# Editing a minibinder against SarZ

The binder covers a patch of the HTH-type transcriptional regulator SarZ where strands and a loop present a largely nonpolar surface, bordered by acidic side chains. All structures and binding effects described here are computed, and none has been measured.

Target sequence: MSSQHPHLTDQLCFAIYNSNRLLNQFYKKSLSPFGLTYTQYLVLLALWEKNGQSLQALGQKLNLASNTLTPLLRRLEDKGLLMRLRPEKDQRQLIVQLTDRGEKLQEEVEKVLNSCLSEVTFFSADKLRDMIKDQQDLAKALKEQN

Starting binder, 73 residues: PLTREDLRRYYRNLHNLEAARRNFRFMARLFPSSPVVQRHRRLFERVAGMPEAEAERVLREEFARELAAVEAQ

The predicted pose of the binder on its target:
């Protein structure tokens, strides 16, 4: 083997790093009409899947620390998309509930984002599904090492 | 407990009757002893027999009145 290997483009770590950067840029542009950052969109995805989750549950699901998640939730609350509520019986808990505007936003966002990645990449639905599976498998293996 | 800002958001979060019912059920689960929740339980019982458009009008009027009271504090 030569002393010049492997090349940067042969490295999985760079492929993931670069794809993540470009994916973030793509979603930032696509979400701009809604005034949403990519991370705010991920928070909404979690709430669209299951509304009324605690801050702790959202943090676990998204792999975000509470000090990172709290400002994101505040900004979404200020936009009128969700409420942060402390239950009567357990005021240490913070429950996050979408407003009606936040719930209805899902359809609007999905119309814009539907097929957007497919259209620019020309990947089939099956290829995208396989790519997602590979990323999930990698993440699972790495989580077991950490 | 429900803060003044929580109440503002709740009262402004009325788009239609079904959404209002859903939001009320969520609030009632989290704040069963709240006077707002207890009053709204009776309000939703009162509008249950009304046509949807009339029920929405009544709810909008009541929520607007209550929001104005919160804003005046």
């Amino acid at each position: 083997m030569s002393s010049q290997h492997p090349h940067l483009t042969d490295q999985l770590c760079f492929a993931i790093y670069n794809s993540n950067r470009l994916l973030n840029q793509f979603y930032k542009k696509s979400l701009s009409p809604f005034g949403l950052t990519y991370t705010q969109y991920l928070v909404l995805l979690a709430l669209w899947e299951k509304n009324g989750q605690s801050l702790q549950a959202l943090g676990q699901k998204l792999n975000l620390a509470s000090n990172t998640l709290t400002p994101l939730l505040r900004r979404l609350e200020d936009k009128g998309l969700l409420m942060r509520l402390r239950p009567e019986k357990d005021q240490r808990q913070l429950i996050v509930q979408l407003t009606d505007r936040g719930e209805k936003l899902q359809e609007e966002v999905e119309k814009v984002l539907n097929s957007c990645l497919s259209e620019v990449t020309f990947f089939s639905a099956d290829k995208l599904r396989d790519m997602i599976k590979d990323q999930q498998d990698l993440a699972k293996a790495l989580k077991e090492q950490n | 407990p429900l803060t003044r800002e929580d109440l503002r958001r709740y009262y402004r979060n009325l788009h239609n009757l079904e959404a209002a019912r859903r939001n009320f059920r969520f609030m009632a689960r989290l704040f069963p002893s709240s006077p707002v929740v207890q009053r709204h339980r009776r309000l939703f019982e009162r509008v249950a027999g009304m046509p949807e458009a009339e029920a929405e009008r009544v709810l909008r009027e009541e929520f607007a009145r209550e929001l104005a009271a919160v804003e005046a504090q």

The target's Met83, Leu85 and Ile95 lie in strands, Pro87 and Glu88 in the loop, and Glu77, Asp100 and Glu103 in nearby helices. The binder meets them with its first two helices and adjoining loops. Each mutant is compared with the template, the best design so far.

## 1. p.Leu30Ala

Binder Leu30, in helix 2, rests against target Leu85, Pro87 and Ile95 and forms a backbone hydrogen bond with Glu88. With alanine here, predicted affinity falls sharply, and the mutant cannot be placed reliably on the target. A methyl group is probably too small to fill this nonpolar spot.

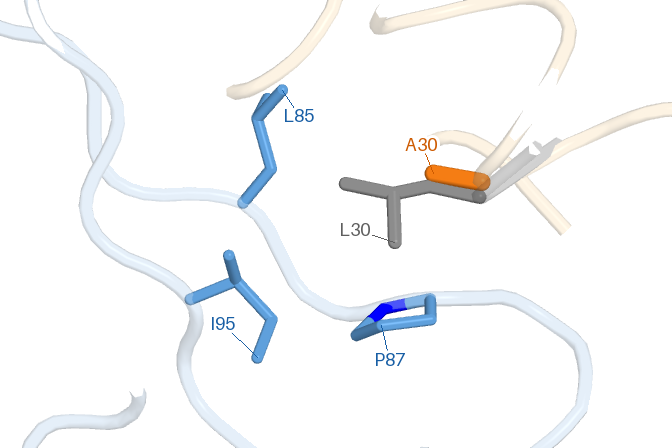
The p.Leu30Ala edit beside Leu85, Pro87 and Ile95, with the old side chain gray, the new one orange and target residues blue. Dashes in these pictures mark polar contacts in a single prediction; the description keeps to bonds found in a majority of the models.

## 2. p.Asn13Asp

Asn13, in binder helix 1, touches target Thr99 and hydrogen-bonds to the backbone of Asp100. Predicted affinity is about unchanged, and the template stays. Aspartate keeps both interactions and also lies against Asp100. Its similar shape apparently lets it stand in for asparagine despite the charge.

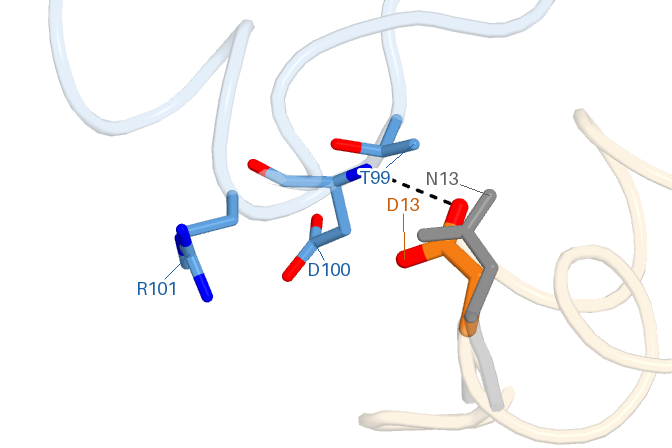
Binder position 13 in p.Asn13Asp, with target Thr99, Asp100 and Arg101.

## 3. p.Pro32Arg

Pro32 sits in the binder loop after helix 2, against target Glu88. The arginine mutant is expected to be a much weaker binder. No dependable binding arrangement emerges, although a positive charge near glutamate might look attractive. Proline's restricted backbone may be needed to shape the loop.

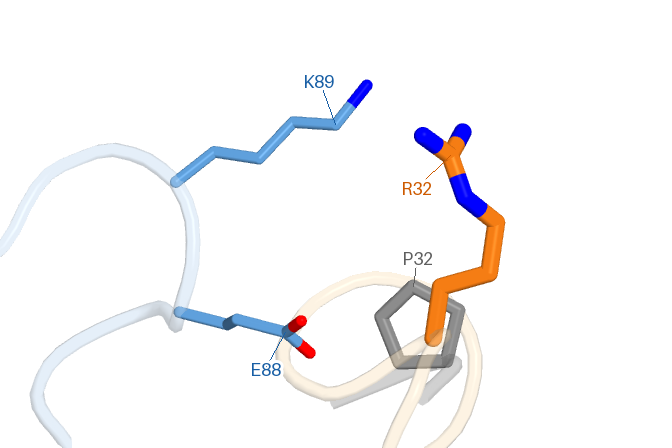
The p.Pro32Arg edit near target Glu88 and Lys89.

## 4. p.Arg22Lys

From binder helix 2, Arg22 forms salt bridges with target Asp100 and Glu103. Lysine leaves predicted affinity essentially level and is not adopted. It pairs with Glu103 alone, which suggests that the bridge to Asp100 is dispensable.

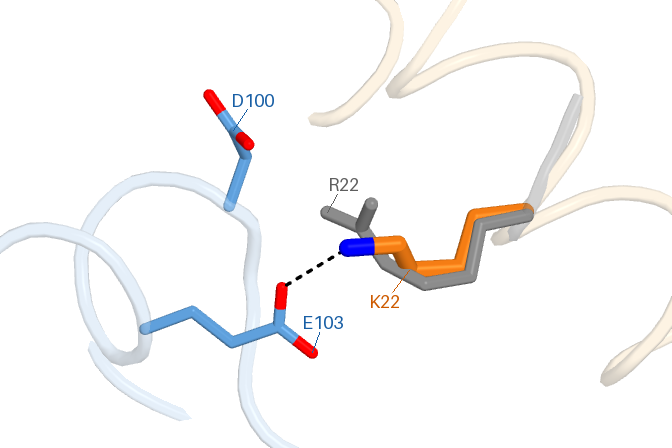
The p.Arg22Lys edit with target Asp100 and Glu103.

## 5. p.Leu30Tyr

Tyrosine replaces the binder leucine that nestles among target Leu85, Pro87 and Ile95. Predicted affinity drops steeply, and the mutant's placement is uncertain. Taken with the alanine result, this suggests a close fit that suits leucine but neither a tiny side chain nor a bulky ring with a hydroxyl.

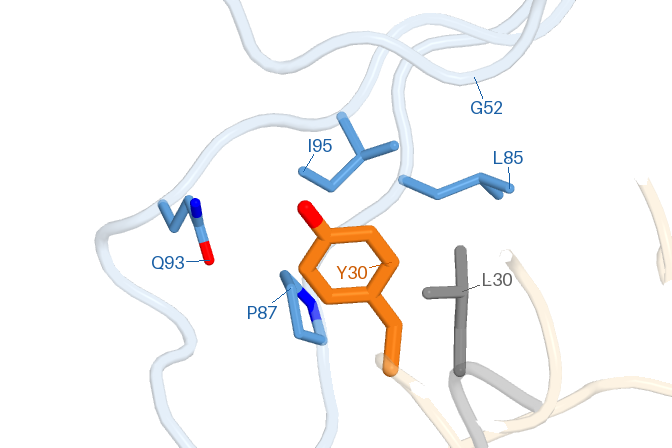
The p.Leu30Tyr edit amid target Gly52, Leu85, Pro87, Gln93 and Ile95.

## 6. p.Phe26Leu

Phe26, in binder helix 2, spreads across target Gly52, Leu85, Ile95 and Gln97. The mutant is expected to be a weaker binder. Leucine retains only Gln97, and a new contact between binder Met27 and target Leu85 does not make up the difference. The broad ring likely covers strand surface that leucine cannot reach.

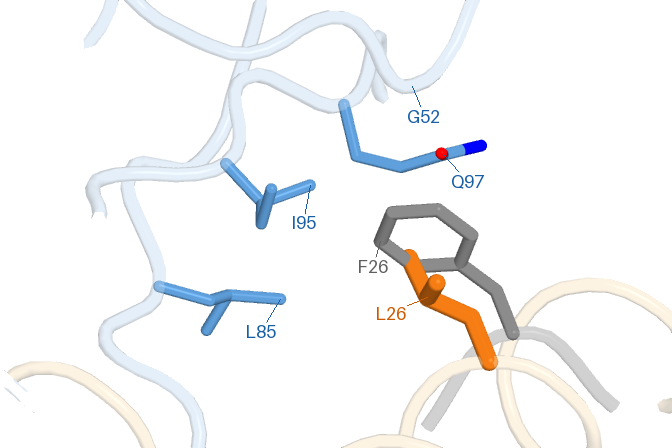
The p.Phe26Leu edit facing target Gly52, Leu85, Ile95 and Gln97.

## 7. p.Asn13Ser

This edit shortens binder Asn13, which meets target Thr99 and the Asp100 backbone. Predicted affinity falls, and the model settles on no trustworthy complex. Since aspartate is tolerated, serine may simply lack the reach of the longer polar side chains.

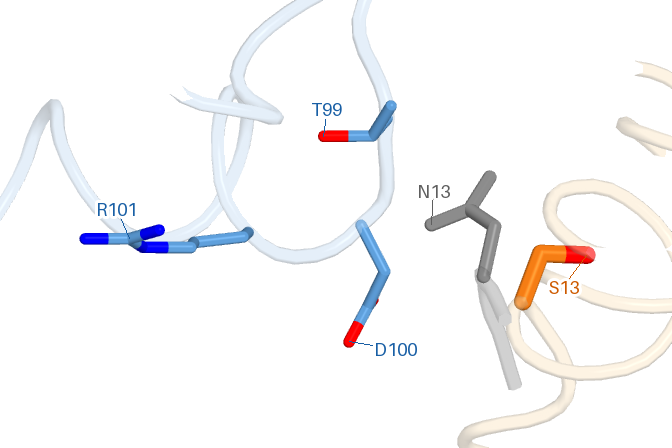
The p.Asn13Ser edit beside target Thr99, Asp100 and Arg101.

## 8. p.Leu2Arg

Leu2, in the binder's N-terminal loop, has no consistent contact with the target. Arginine here is expected to give a far weaker binder. The mutant has no well-defined docking position, and the contacts do not explain the loss.

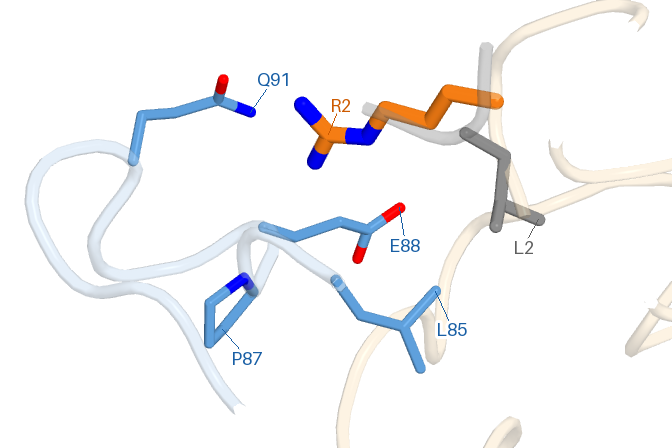
The p.Leu2Arg edit, shown with target Leu85, Pro87, Glu88 and Gln91.

## 9. p.Arg9Ser

Arg9, in binder helix 1, lies along target Glu77 and Met83 and forms a salt bridge with the glutamate. Predicted affinity holds roughly steady with serine, so the template is retained. Only the Met83 contact survives. The salt bridge seems to add little, as is common when water competes for charged groups.

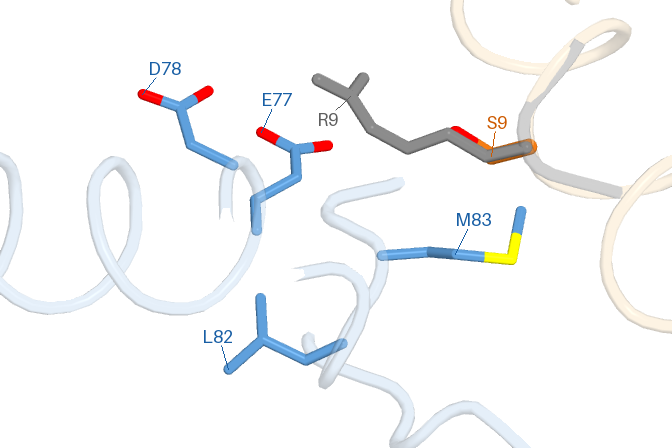
The p.Arg9Ser edit near target Glu77, Asp78, Leu82 and Met83.

## 10. p.Arg9Tyr

The same binder arginine, next to target Glu77 and Met83, becomes tyrosine. This mutant is expected to be a weaker binder, and its position on the target is unresolved. Serine gives up the charge without a penalty, so the stiff, bulky ring is the likelier cause.

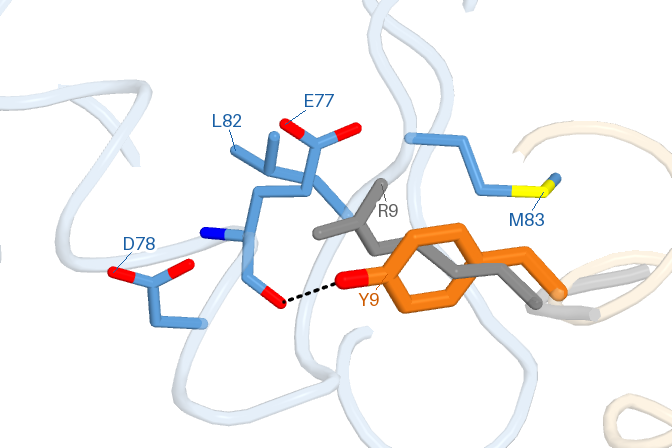
The p.Arg9Tyr edit with target Glu77, Asp78, Leu82 and Met83.

## 11. p.Leu2Ile

Binder Leu2, which lacks a lasting target contact, is exchanged for its isomer. Predicted affinity falls a long way, with no reliable complex to inspect. Contacts again offer no explanation. As both arginine and isoleucine fare poorly, leucine's particular shape may matter, perhaps within the binder itself.

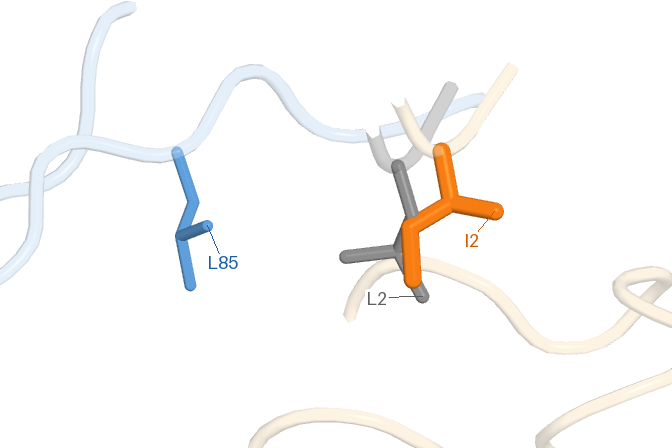
The p.Leu2Ile edit and target Leu85.

## 12. p.Pro32Ser

Serine takes the place of the binder loop proline that touches target Glu88. Predicted affinity declines, and the binding geometry is uncertain. Losses with both a small neutral residue and a long charged one point to the missing proline, which may hold the neighboring backbone in position against Glu88.

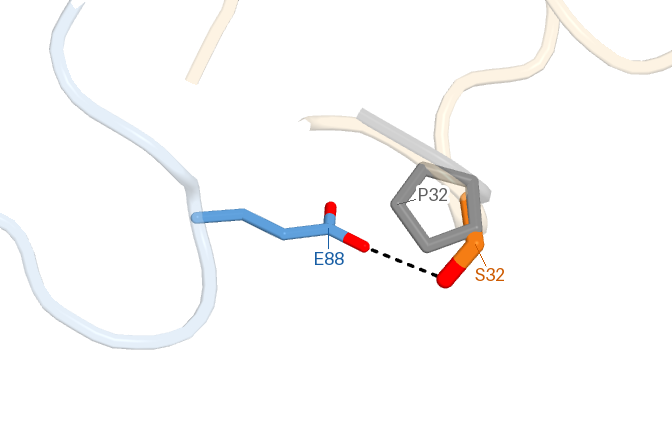
The p.Pro32Ser edit next to target Glu88.

## 13. p.Asp6Phe

Asp6, in binder helix 1, leans on target Leu85. The phenylalanine mutant is expected to be a considerably weaker binder. It yields no credible placement, so the cause is unclear. Even beside a nonpolar target residue, there may be too little room for a ring.

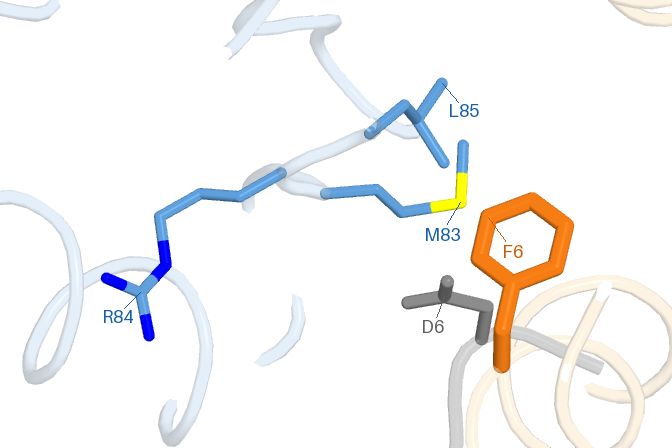
The p.Asp6Phe edit by target Met83, Arg84 and Leu85.

## 14. p.Asn23Leu

Asn23, in binder helix 2, hydrogen-bonds to target Asp100. With leucine, predicted affinity rises, and this mutant becomes the template. Leu23 settles against target Met83. Elsewhere, binder Asn13 loses its hydrogen bond to the Asp100 backbone, and binder His15 no longer touches that residue. Burying nonpolar surface against methionine apparently outweighs these losses around Asp100.

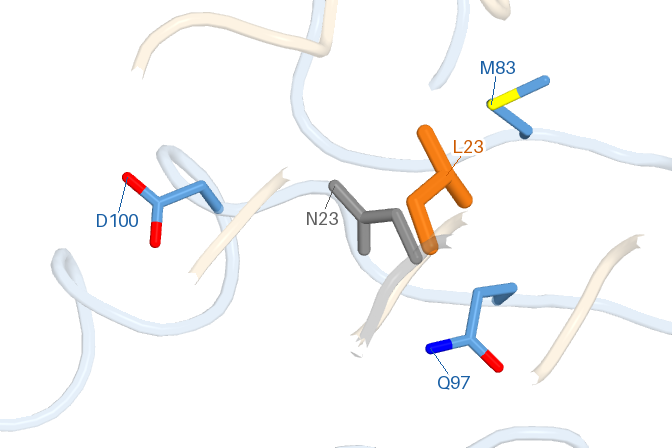
The p.Asn23Leu edit among target Met83, Gln97 and Asp100.

## 15. p.Phe31His

Phe31, in the binder loop after helix 2, contacts target Leu85, Arg86 and Pro87. The histidine mutant is expected to be a stronger binder than the Leu23 template, and the edit is carried forward.

His31 touches Leu85 and Glu88 and hydrogen-bonds to the Arg86 backbone. Binder Leu2 now meets target Leu85, and binder Tyr10 meets Met83, although binder Arg9 comes close to the like-charged target Arg84. Histidine probably suits this spot because it keeps a flat ring while offering the backbone a polar partner. The added nonpolar contacts may also help.

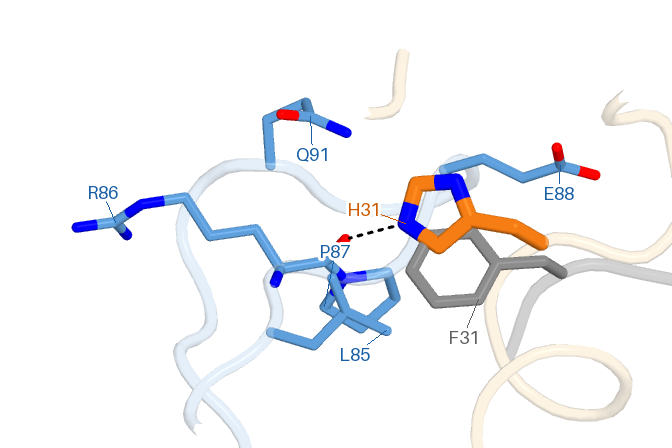
The p.Phe31His edit along target Leu85, Arg86, Pro87, Glu88 and Gln91.

## 16. p.Met27Val

Met27, in binder helix 2, only grazes target Met83 and Leu85. Valine raises predicted affinity over the template carrying Leu23 and His31, and it is kept. Val27 sits firmly against both target residues. A compact, branched side chain plausibly fits this strand surface more snugly than flexible methionine.

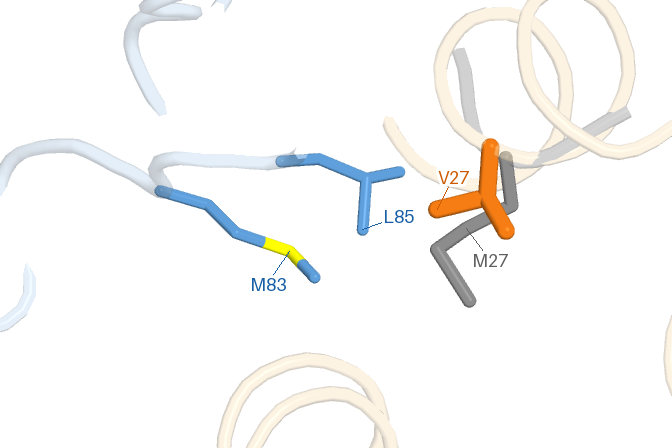
The p.Met27Val edit opposite target Met83 and Leu85.

## The resulting design

The best design is p.Asn23Leu/p.Met27Val/p.Phe31His. It is expected to be a much stronger binder than the starting design, and its interface is modelled with confidence.

Final sequence: PLTREDLRRYYRNLHNLEAARRLFRFVARLHPSSPVVQRHRRLFERVAGMPEAEAERVLREEFARELAAVEAQ

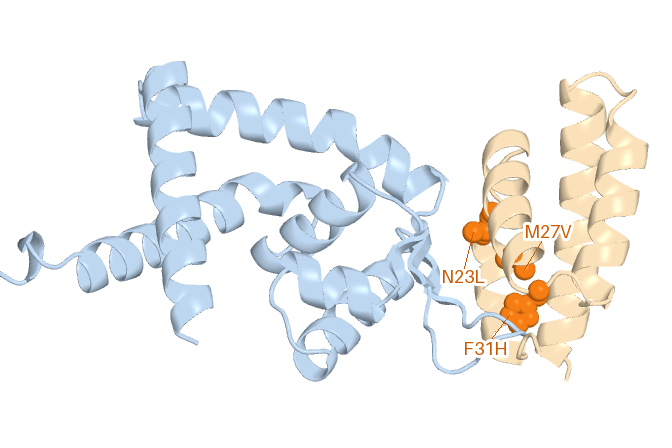
The whole final complex, with the target pale blue, the binder pale orange and the side chains that differ from the start as orange spheres.

## What SarZ wants from a binder

The predictions favor a closely fitted nonpolar face on binder helix 2, laid across target Met83, Leu85, Pro87 and Ile95. That means leucine at 23, a broad aromatic ring at 26, compact valine at 27 and leucine at 30. In the following loop, they favor histidine at 31, which can hydrogen-bond to the target's Arg86 backbone, and proline at 32 beside Glu88.

The polar rim is more forgiving in these models. Binder position 22 accepts arginine or lysine opposite target Glu103, position 13 accepts asparagine or aspartate, and position 9 can give up its salt bridge to Glu77.

The predictions argue against shrinking binder Phe26 or Leu30, shortening Asn13 to serine, replacing Pro32, or putting aromatic rings at 6, 9 or 30. They also favor keeping Leu2, even though it has no consistent target contact in the starting design.